The target is a cysteine hydrolase from an Anaerolineae bacterium.

Target sequence: MKTALLVIDAQANMFDEEFCVYNAEKITKNICALIAKAREIGTHLIYIRNNGGEDGPDQPNTPGWEIHTPFAPLPEEKIVDKTSADAFENTDLQEILDKQKIEYLIIAGMQSEVCITTIGERAVALGYQLTLVEDAHTTFDFDDLRATDAIQTANEKFSEIASCKKTGEIFF

Starting minibinder sequence: SSFKYMTRQNMVRFFIKELRKIARNKDLSDDDRARAEELIDALSKVDYDSDEADVVIDAARQFVRKLR

Predicted structure:
């Protein structure tokens, strides 16, 4: 079964020193481990990158929009730019996956309650087998939504409709 | 939460950071630094589910853009 790793919205603005995602150091370590393993085995690695609005943190061609430096793509690795929570919507993602005959998706990145959840649900609806890496996605802590609660909710959802595994349990 | 909610959160976070740079910049006028502090306070209080959040975000955007 052909597999791809999707690294979702792992952009520099999410790791800003003043405002960074919950548990950023561990999430960085885990995502780096997934990337290294995928490269070692030759698994397809695709970066999903959000193109945000003018003057915002992820406006194209600004420092915050770039993939976070520890995750830097190699020249041959694909980047799919998106403008909504759903990376399949108005993008080449499904075409890329179909050309490579990908049937299984492993997903990691940000934000647990938004793009991770939306992309994961869409992938399942499209018929892909899916694993969410339960310790390699995160979000921001807000007064009305704790990051830990958002992470747990995503993990519970995907344990029901797909599969969840820890970084150390991922084999490509 | 919806993509619009997330976008508002991210814009608020970003503009608070930019406005803090302005508020701390002693080369700028007292009026500009005070306005930056007003906008930080307003952004800190937005309801991310309300379209009124976009009004405050736009005010911050216009102010930061003016000083670039």
């Amino acid at each position: 079964m052909k597999t791809a790793l999707l690294v979702i919205d792992a952009q520099a603005n999410m790791f800003d020193e003043e405002f960074c995602v919950y548990n950023a150091e561990k999430i960085t370590k885990n995502i780096c481990a997934l990337i290294a393993k995928a490269r070692e085995i030759g698994t397809h690695l695709i970066y999903i990158r959000n193109n945000g609005g003018e003057d915002g943190p992820d406006q194209p061609n600004t420092p915050g929009w770039e993939i976070h430096t520890p995750f830097a793509p190699l020249p041959e690795e694909k980047i799919v730019d998106k403008t909504s929570a759903d990376a399949f919507e108005n993008t080449d993602l499904q075409e890329i996956l179909d050309k490579q005959k990908i049937e299984y998706l492993i997903i990691a990145g940000m934000q647990s309650e938004v793009c991770i959840t939306t992309i994961g649900e869409r992938a399942v609806a499209l018929g892909y087998q899916l694993t969410l890496v339960e310790d390699a996605h995160t979000t921001f802590d807000f007064d009305d939504l704790r990051a830990t609660d958002a992470i747990q909710t995503a993990n519970e959802k995907f344990s029901e409709i797909a599969s969840c595994k820890k970084t150390g349990e991922i084999f490509f | 939460s919806s993509f619009k909610y997330m976008t508002r959160q991210n814009m608020v976070r970003f503009f608070i950071k930019e406005l803090r740079k302005i508020a701390r910049n002693k080369d700028l006028s007292d009026d500009d630094r005070a306005r930056a502090e007003e906008l930080i306070d307003a952004l800190s209080k937005v309801d991310y589910d309300s379209d009124e959040a976009d009004v405050v975000i736009d005010a911050a955007r216009q102010f930061v853009r003016k000083l670039r």

All structures, and all verdicts on whether binding improves, worsens or holds, are computed rather than measured.

## Candidate 1: F3W

F3, on the binder's first helix, rests against target T83, S84, A85 and C115. When you put F3W into the binder, predicted affinity holds. Tryptophan keeps the contacts with T83 through A85 but loses C115, so the larger ring seems to add nothing here. The starting design remains the parent, the design to beat.

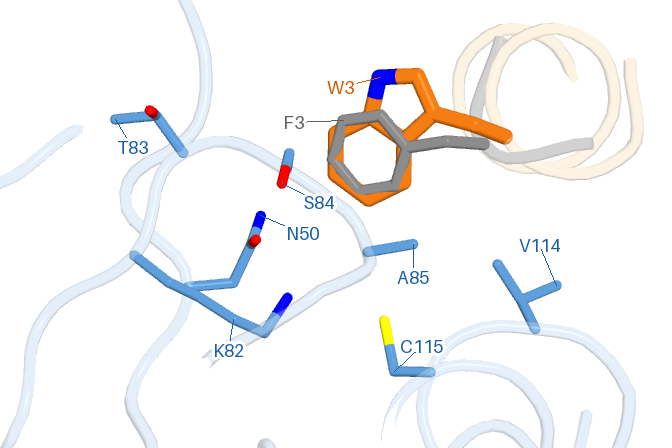
F3W beside target T83, S84, A85 and C115, with the old side chain gray, the new one orange and target residues blue. Throughout, dashed lines are the polar contacts of just the one model drawn; some don't hold up in repeat predictions, and the text doesn't count them.

## Candidate 2: A34E

Binder A34, in helix 2, has no stable contact with the target. Variant A34E shows no change in predicted affinity. The glutamate finds no partner either. Elsewhere, binder R61 loses its hydrogen bond to the target's E54 backbone, and binder R68 its salt bridge to target D55, at no evident cost.

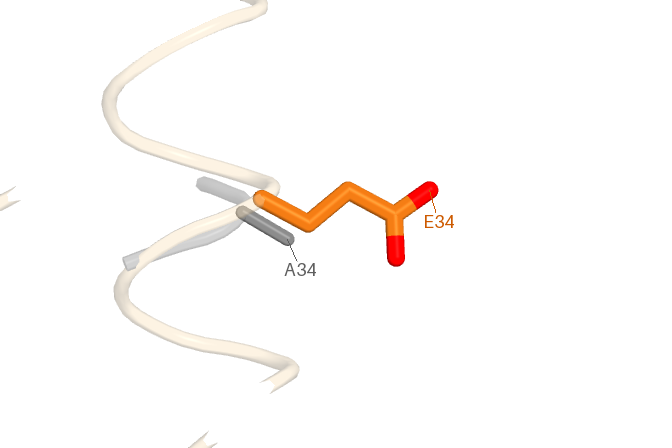
A34E, with no target residue near enough to draw.

## Candidate 3: R65N

Binder R65, in helix 3, forms salt bridges with target E54 and D55. The R65N mutation does not appreciably alter computed affinity. Asparagine hydrogen-bonds to D55, while binder R68 also loses its salt bridge there. A neutral polar contact appears sufficient beside this acidic loop.

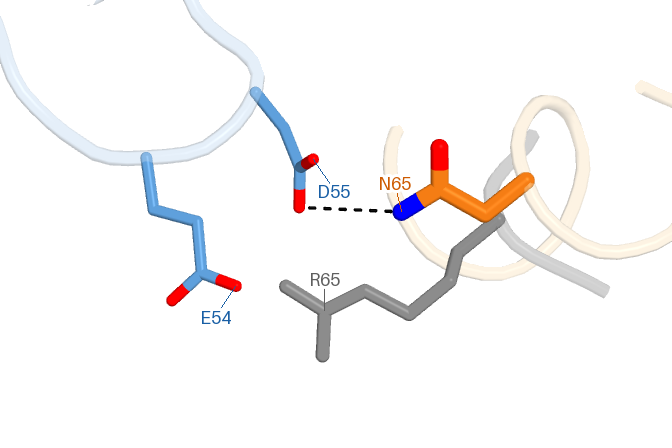
R65N beside target E54 and D55.

## Candidate 4: Y5W

Binder Y5, in helix 1, hydrogen-bonds to target D144. Set against the parent, Y5W is predicted to match it. Tryptophan gives up that bond and leans on target F142, plausibly an even trade of a polar contact for a nonpolar one.

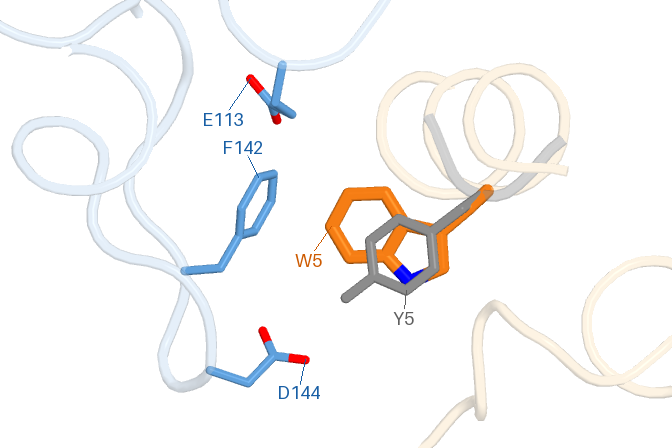
Y5W with target E113, F142 and D144.

## Candidate 5: R13Q

Binder R13, in helix 1, hydrogen-bonds to the side chain and backbone of target N13 and lies against target F19 and F140. Bearing R13Q, the binder is predicted to bind less strongly. No reliable bound arrangement emerges, so new contacts cannot be assigned. Glutamine may lack the reach and the broad guanidinium group needed to serve these partners together.

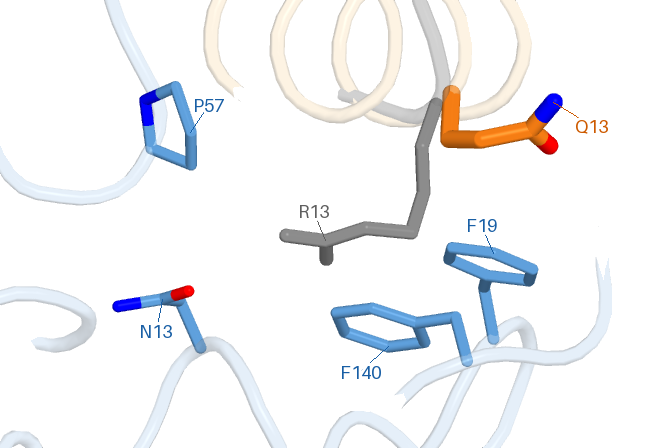
R13Q with target N13, F19, P57 and F140.

## Candidate 6: N10Y

Binder N10, about a helical turn from R13, hydrogen-bonds to target Q111. When you introduce N10Y, predicted affinity falls. The binder's placement becomes too uncertain to read contacts from. One possibility is that a tyrosine ring is too bulky for the space asparagine occupies.

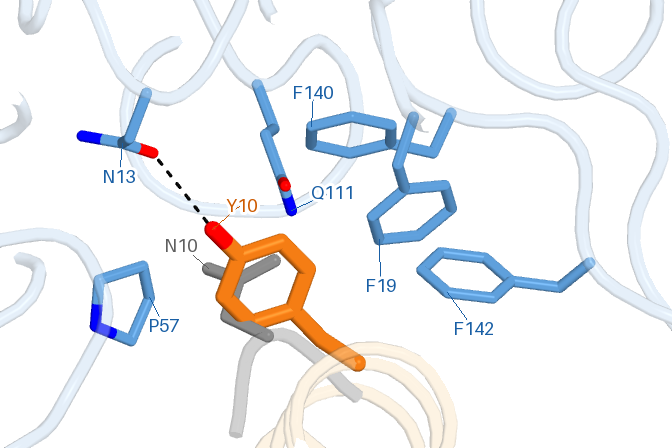
N10Y among target P57, Q111, F140 and F142.

## Candidate 7: Y48W

Y48 sits in a binder loop without a lasting target contact. Variant Y48W leaves computed affinity about the same. Tryptophan reaches target F142, and binder R61 exchanges its bond to the target's E54 backbone for a salt bridge with D55. As with Y5W, touching F142 brings no net gain.

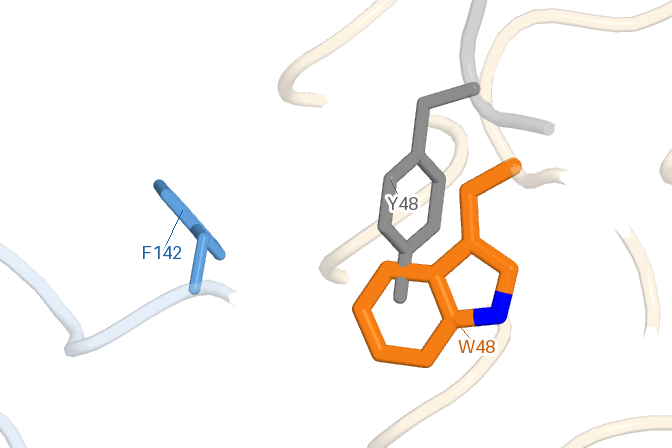
Y48W near target F142.

## Candidate 8: R13V

Valine replaces the binder arginine that links target N13, F19 and F140. The R13V mutation decreases predicted affinity. Again the complex cannot be modelled with confidence. Since both a polar and a nonpolar replacement do worse, the site probably relies on arginine's combination of length and hydrogen bonding.

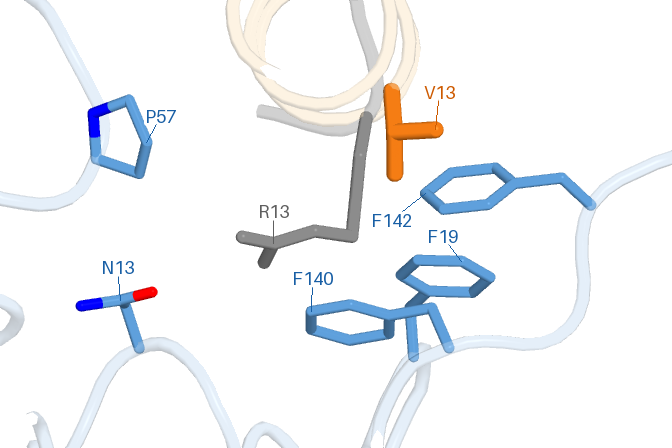
R13V with target N13, F19, P57 and F140.

## Candidate 9: Y5R

The parent is still the starting design, whose Y5 hydrogen-bonds to target D144. Y5R is predicted to outperform it. Arginine forms a salt bridge with D144, and binder R61 gains one with target D55. A positive charge likely suits the D144 carboxylate better than either aromatic residue does. The Y5R design becomes the parent.

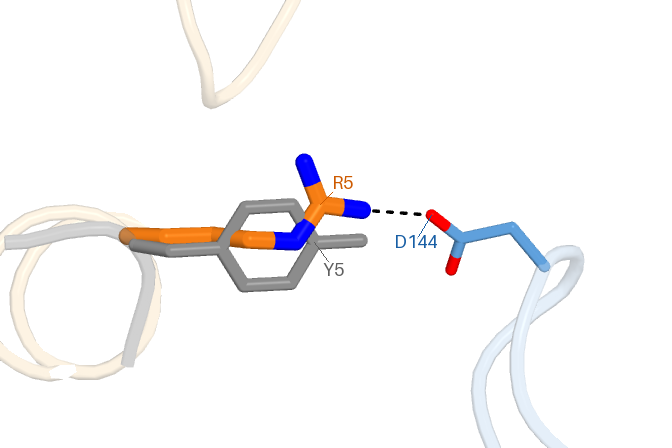
Y5R beside target D144.

## Candidate 10: R65E

This mutation reverses the charge of binder R65, the salt-bridge partner of target E54 and D55. Carrying R65E, the binder is expected to bind more weakly. Glutamate sits close to D55, and since neutral asparagine was tolerated, repulsion is the likely cause. Other contacts shift too, with binder F3 leaving target N50 and C115.

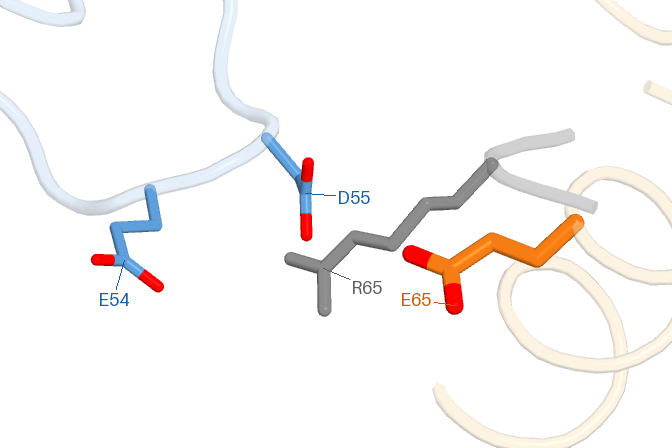
R65E beside target E54 and D55.

## Candidate 11: F15V

Binder F15, in helix 1, lays its ring against target D55. When you put in F15V, modelled affinity holds. Valine makes no persistent target contact, but binder M11 and F14 now touch D55. The ring appears dispensable, perhaps because its neighbors compensate.

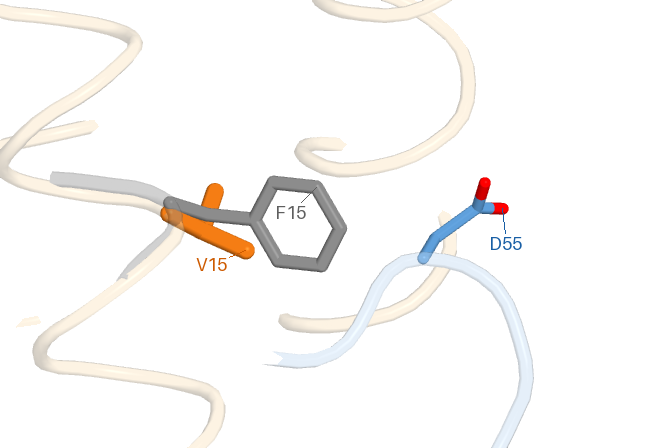
F15V near target D55.

## Candidate 12: F15Q

Glutamine replaces the same binder ring beside target D55. Variant F15Q shows a gain in predicted affinity. Q15 hydrogen-bonds to the D55 backbone. Binder M11 and F14 also touch D55, binder N10 meets target P57, and binder F3 leaves target N50. Valine produced the M11 and F14 contacts without benefit, so the new hydrogen bond is the likelier explanation. Y5R+F15Q becomes the parent.

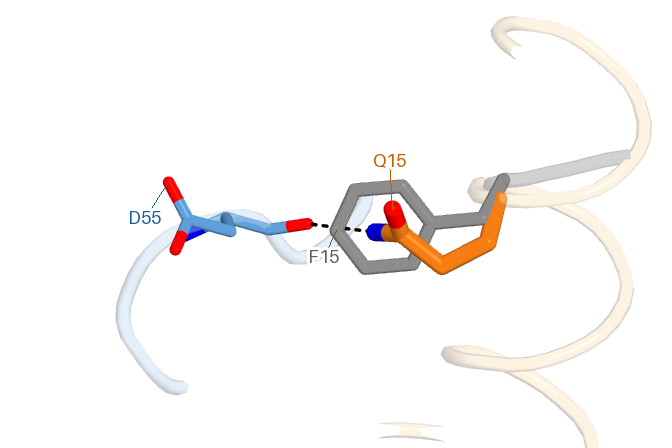
F15Q near target D55.

## Candidate 13: F3W

In this parent, binder F3 touches target T83, S84, A85 and V114. Here the F3W mutation increases predicted affinity. Tryptophan keeps T83 through A85, gives up V114 and reaches target N50, which it did not do in the starting design. The intervening mutations may seat helix 1 so that the larger ring becomes useful, which suggests a neutral mutation can deserve another try in a new background. Y5R+F15Q+F3W becomes the parent.

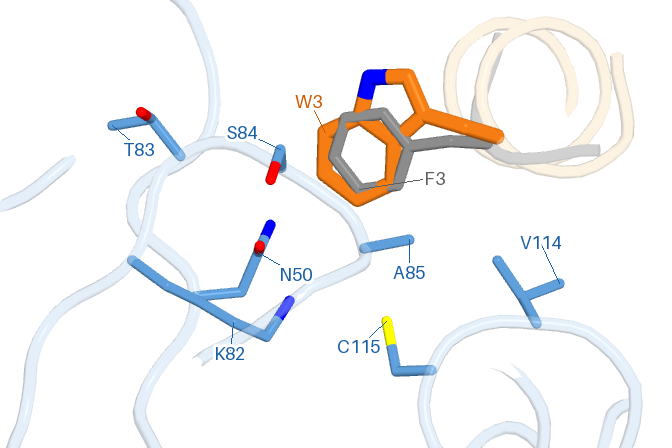
F3W with target N50, T83, S84, A85 and V114.

## Candidate 14: N10T

Binder N10 now lies against target P57. Compared with the parent, N10T is predicted to do far worse. Threonine still touches P57, but binder R13 loses its own P57 contact and its hydrogen bond to the target's N13 backbone. The damage may be indirect, with the branched side chain unsettling R13. Together with N10Y, this suggests a site with strict shape requirements.

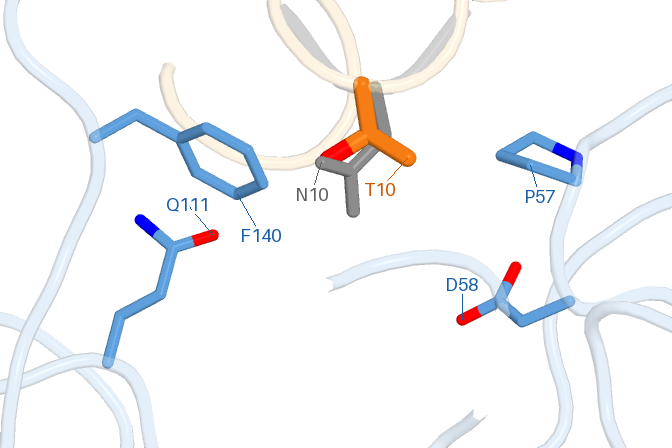
N10T with target P57, D58, Q111 and F140.

## Candidate 15: R61H

Binder R61, in helix 3, hydrogen-bonds to the target's E54 backbone and rests against D55, with which it forms a salt bridge. Bearing R61H, the binder is predicted to bind less tightly. Histidine touches and hydrogen-bonds to D55, but binder Q15 loses its bond to that residue's backbone. Binder W3 and N10 also part from target N50 and P57, respectively. These losses along helix 1 may account for the decline.

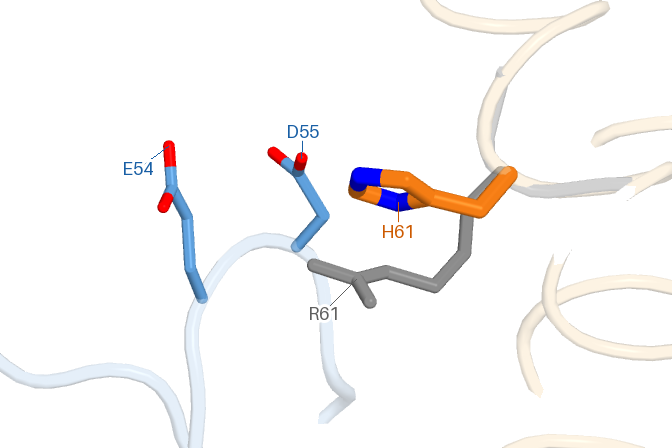
R61H beside target E54 and D55.

## Candidate 16: L28A

L28 lies in a binder loop and makes no consistent target contact. When you shorten it with L28A, predicted affinity holds. Alanine makes none either, so this side chain probably matters little to recognition.

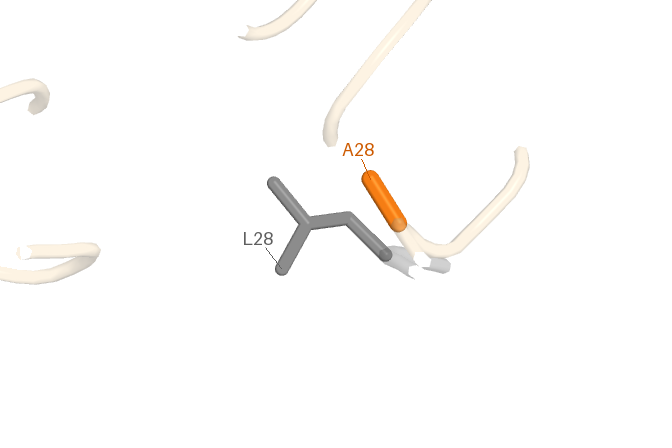
L28A, with no target residue close enough to show.

## Candidate 17: K45R

Binder K45, in helix 2, has no regular partner on the target. Variant K45R gives essentially no change in computed affinity. Arginine keeps the positive charge and is equally unengaged, which presumably explains the tie.

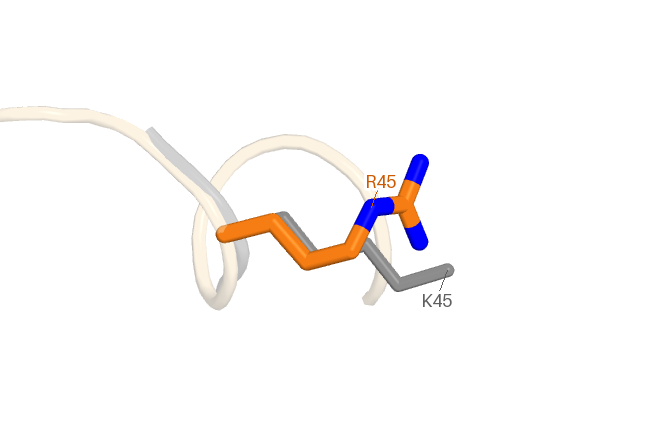
K45R, with no target residue within drawing range.

## Candidate 18: R61V

Valine replaces binder R61, which engages the target's E54 backbone and pairs with D55. The R61V mutation does not noticeably alter predicted affinity. Valine only rests against D55, yet the helix 1 contacts survive. Arginine's polar bonds therefore look dispensable, and histidine's penalty more likely comes from disturbing the rest of the interface.

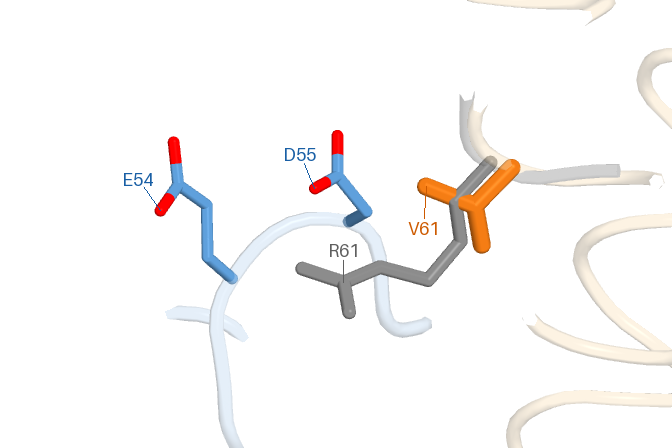
R61V beside target E54 and D55.

## The resulting design

The best design carries F3W+Y5R+F15Q. It is predicted to bind far better than the start, and its interface is modelled with confidence.

Final sequence: SSWKRMTRQNMVRFQIKELRKIARNKDLSDDDRARAEELIDALSKVDYDSDEADVVIDAARQFVRKLR

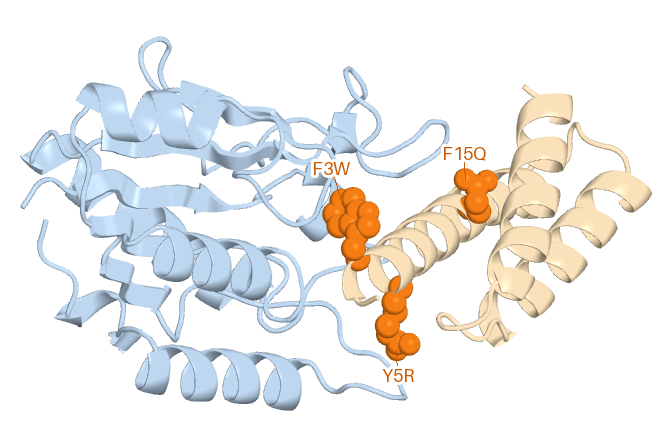
The final complex, with the target pale blue, the binder pale orange and the side chains that differ from the start as orange spheres.

## What this target wants

The predictions favor an interface carried by binder helix 1. Keep R13, which bonds to target N13 and lies against F19, P57 and F140. Keep binder N10 as well, since a bulky ring there hurts and branched threonine hurts greatly. Binder position 5 does best with a positive side chain facing target D144, and position 15 with a hydrogen-bonding one that reaches the target's D55 backbone. With those in place, position 3 prefers tryptophan, spanning target N50 and T83 through A85.

Binder M6, Q9, M11, F14 and I16 supply further packing, while K17 and R20 pair with target D16 and E18. None was mutated, so their importance is untested. The same holds for binder D49, whose negative charge ends up near target D144.

Binder helix 3 faces the target's acidic E54 and D55 and can give up individual salt bridges without predicted cost, but the models argue against glutamate at 65 and histidine at 61. The mutations tried at binder positions 28, 34, 45 and 48 offer no advantage. Overall, the predictions favor complementing the target's acidic loops while leaving the arrangement around binder N10 and R13 undisturbed.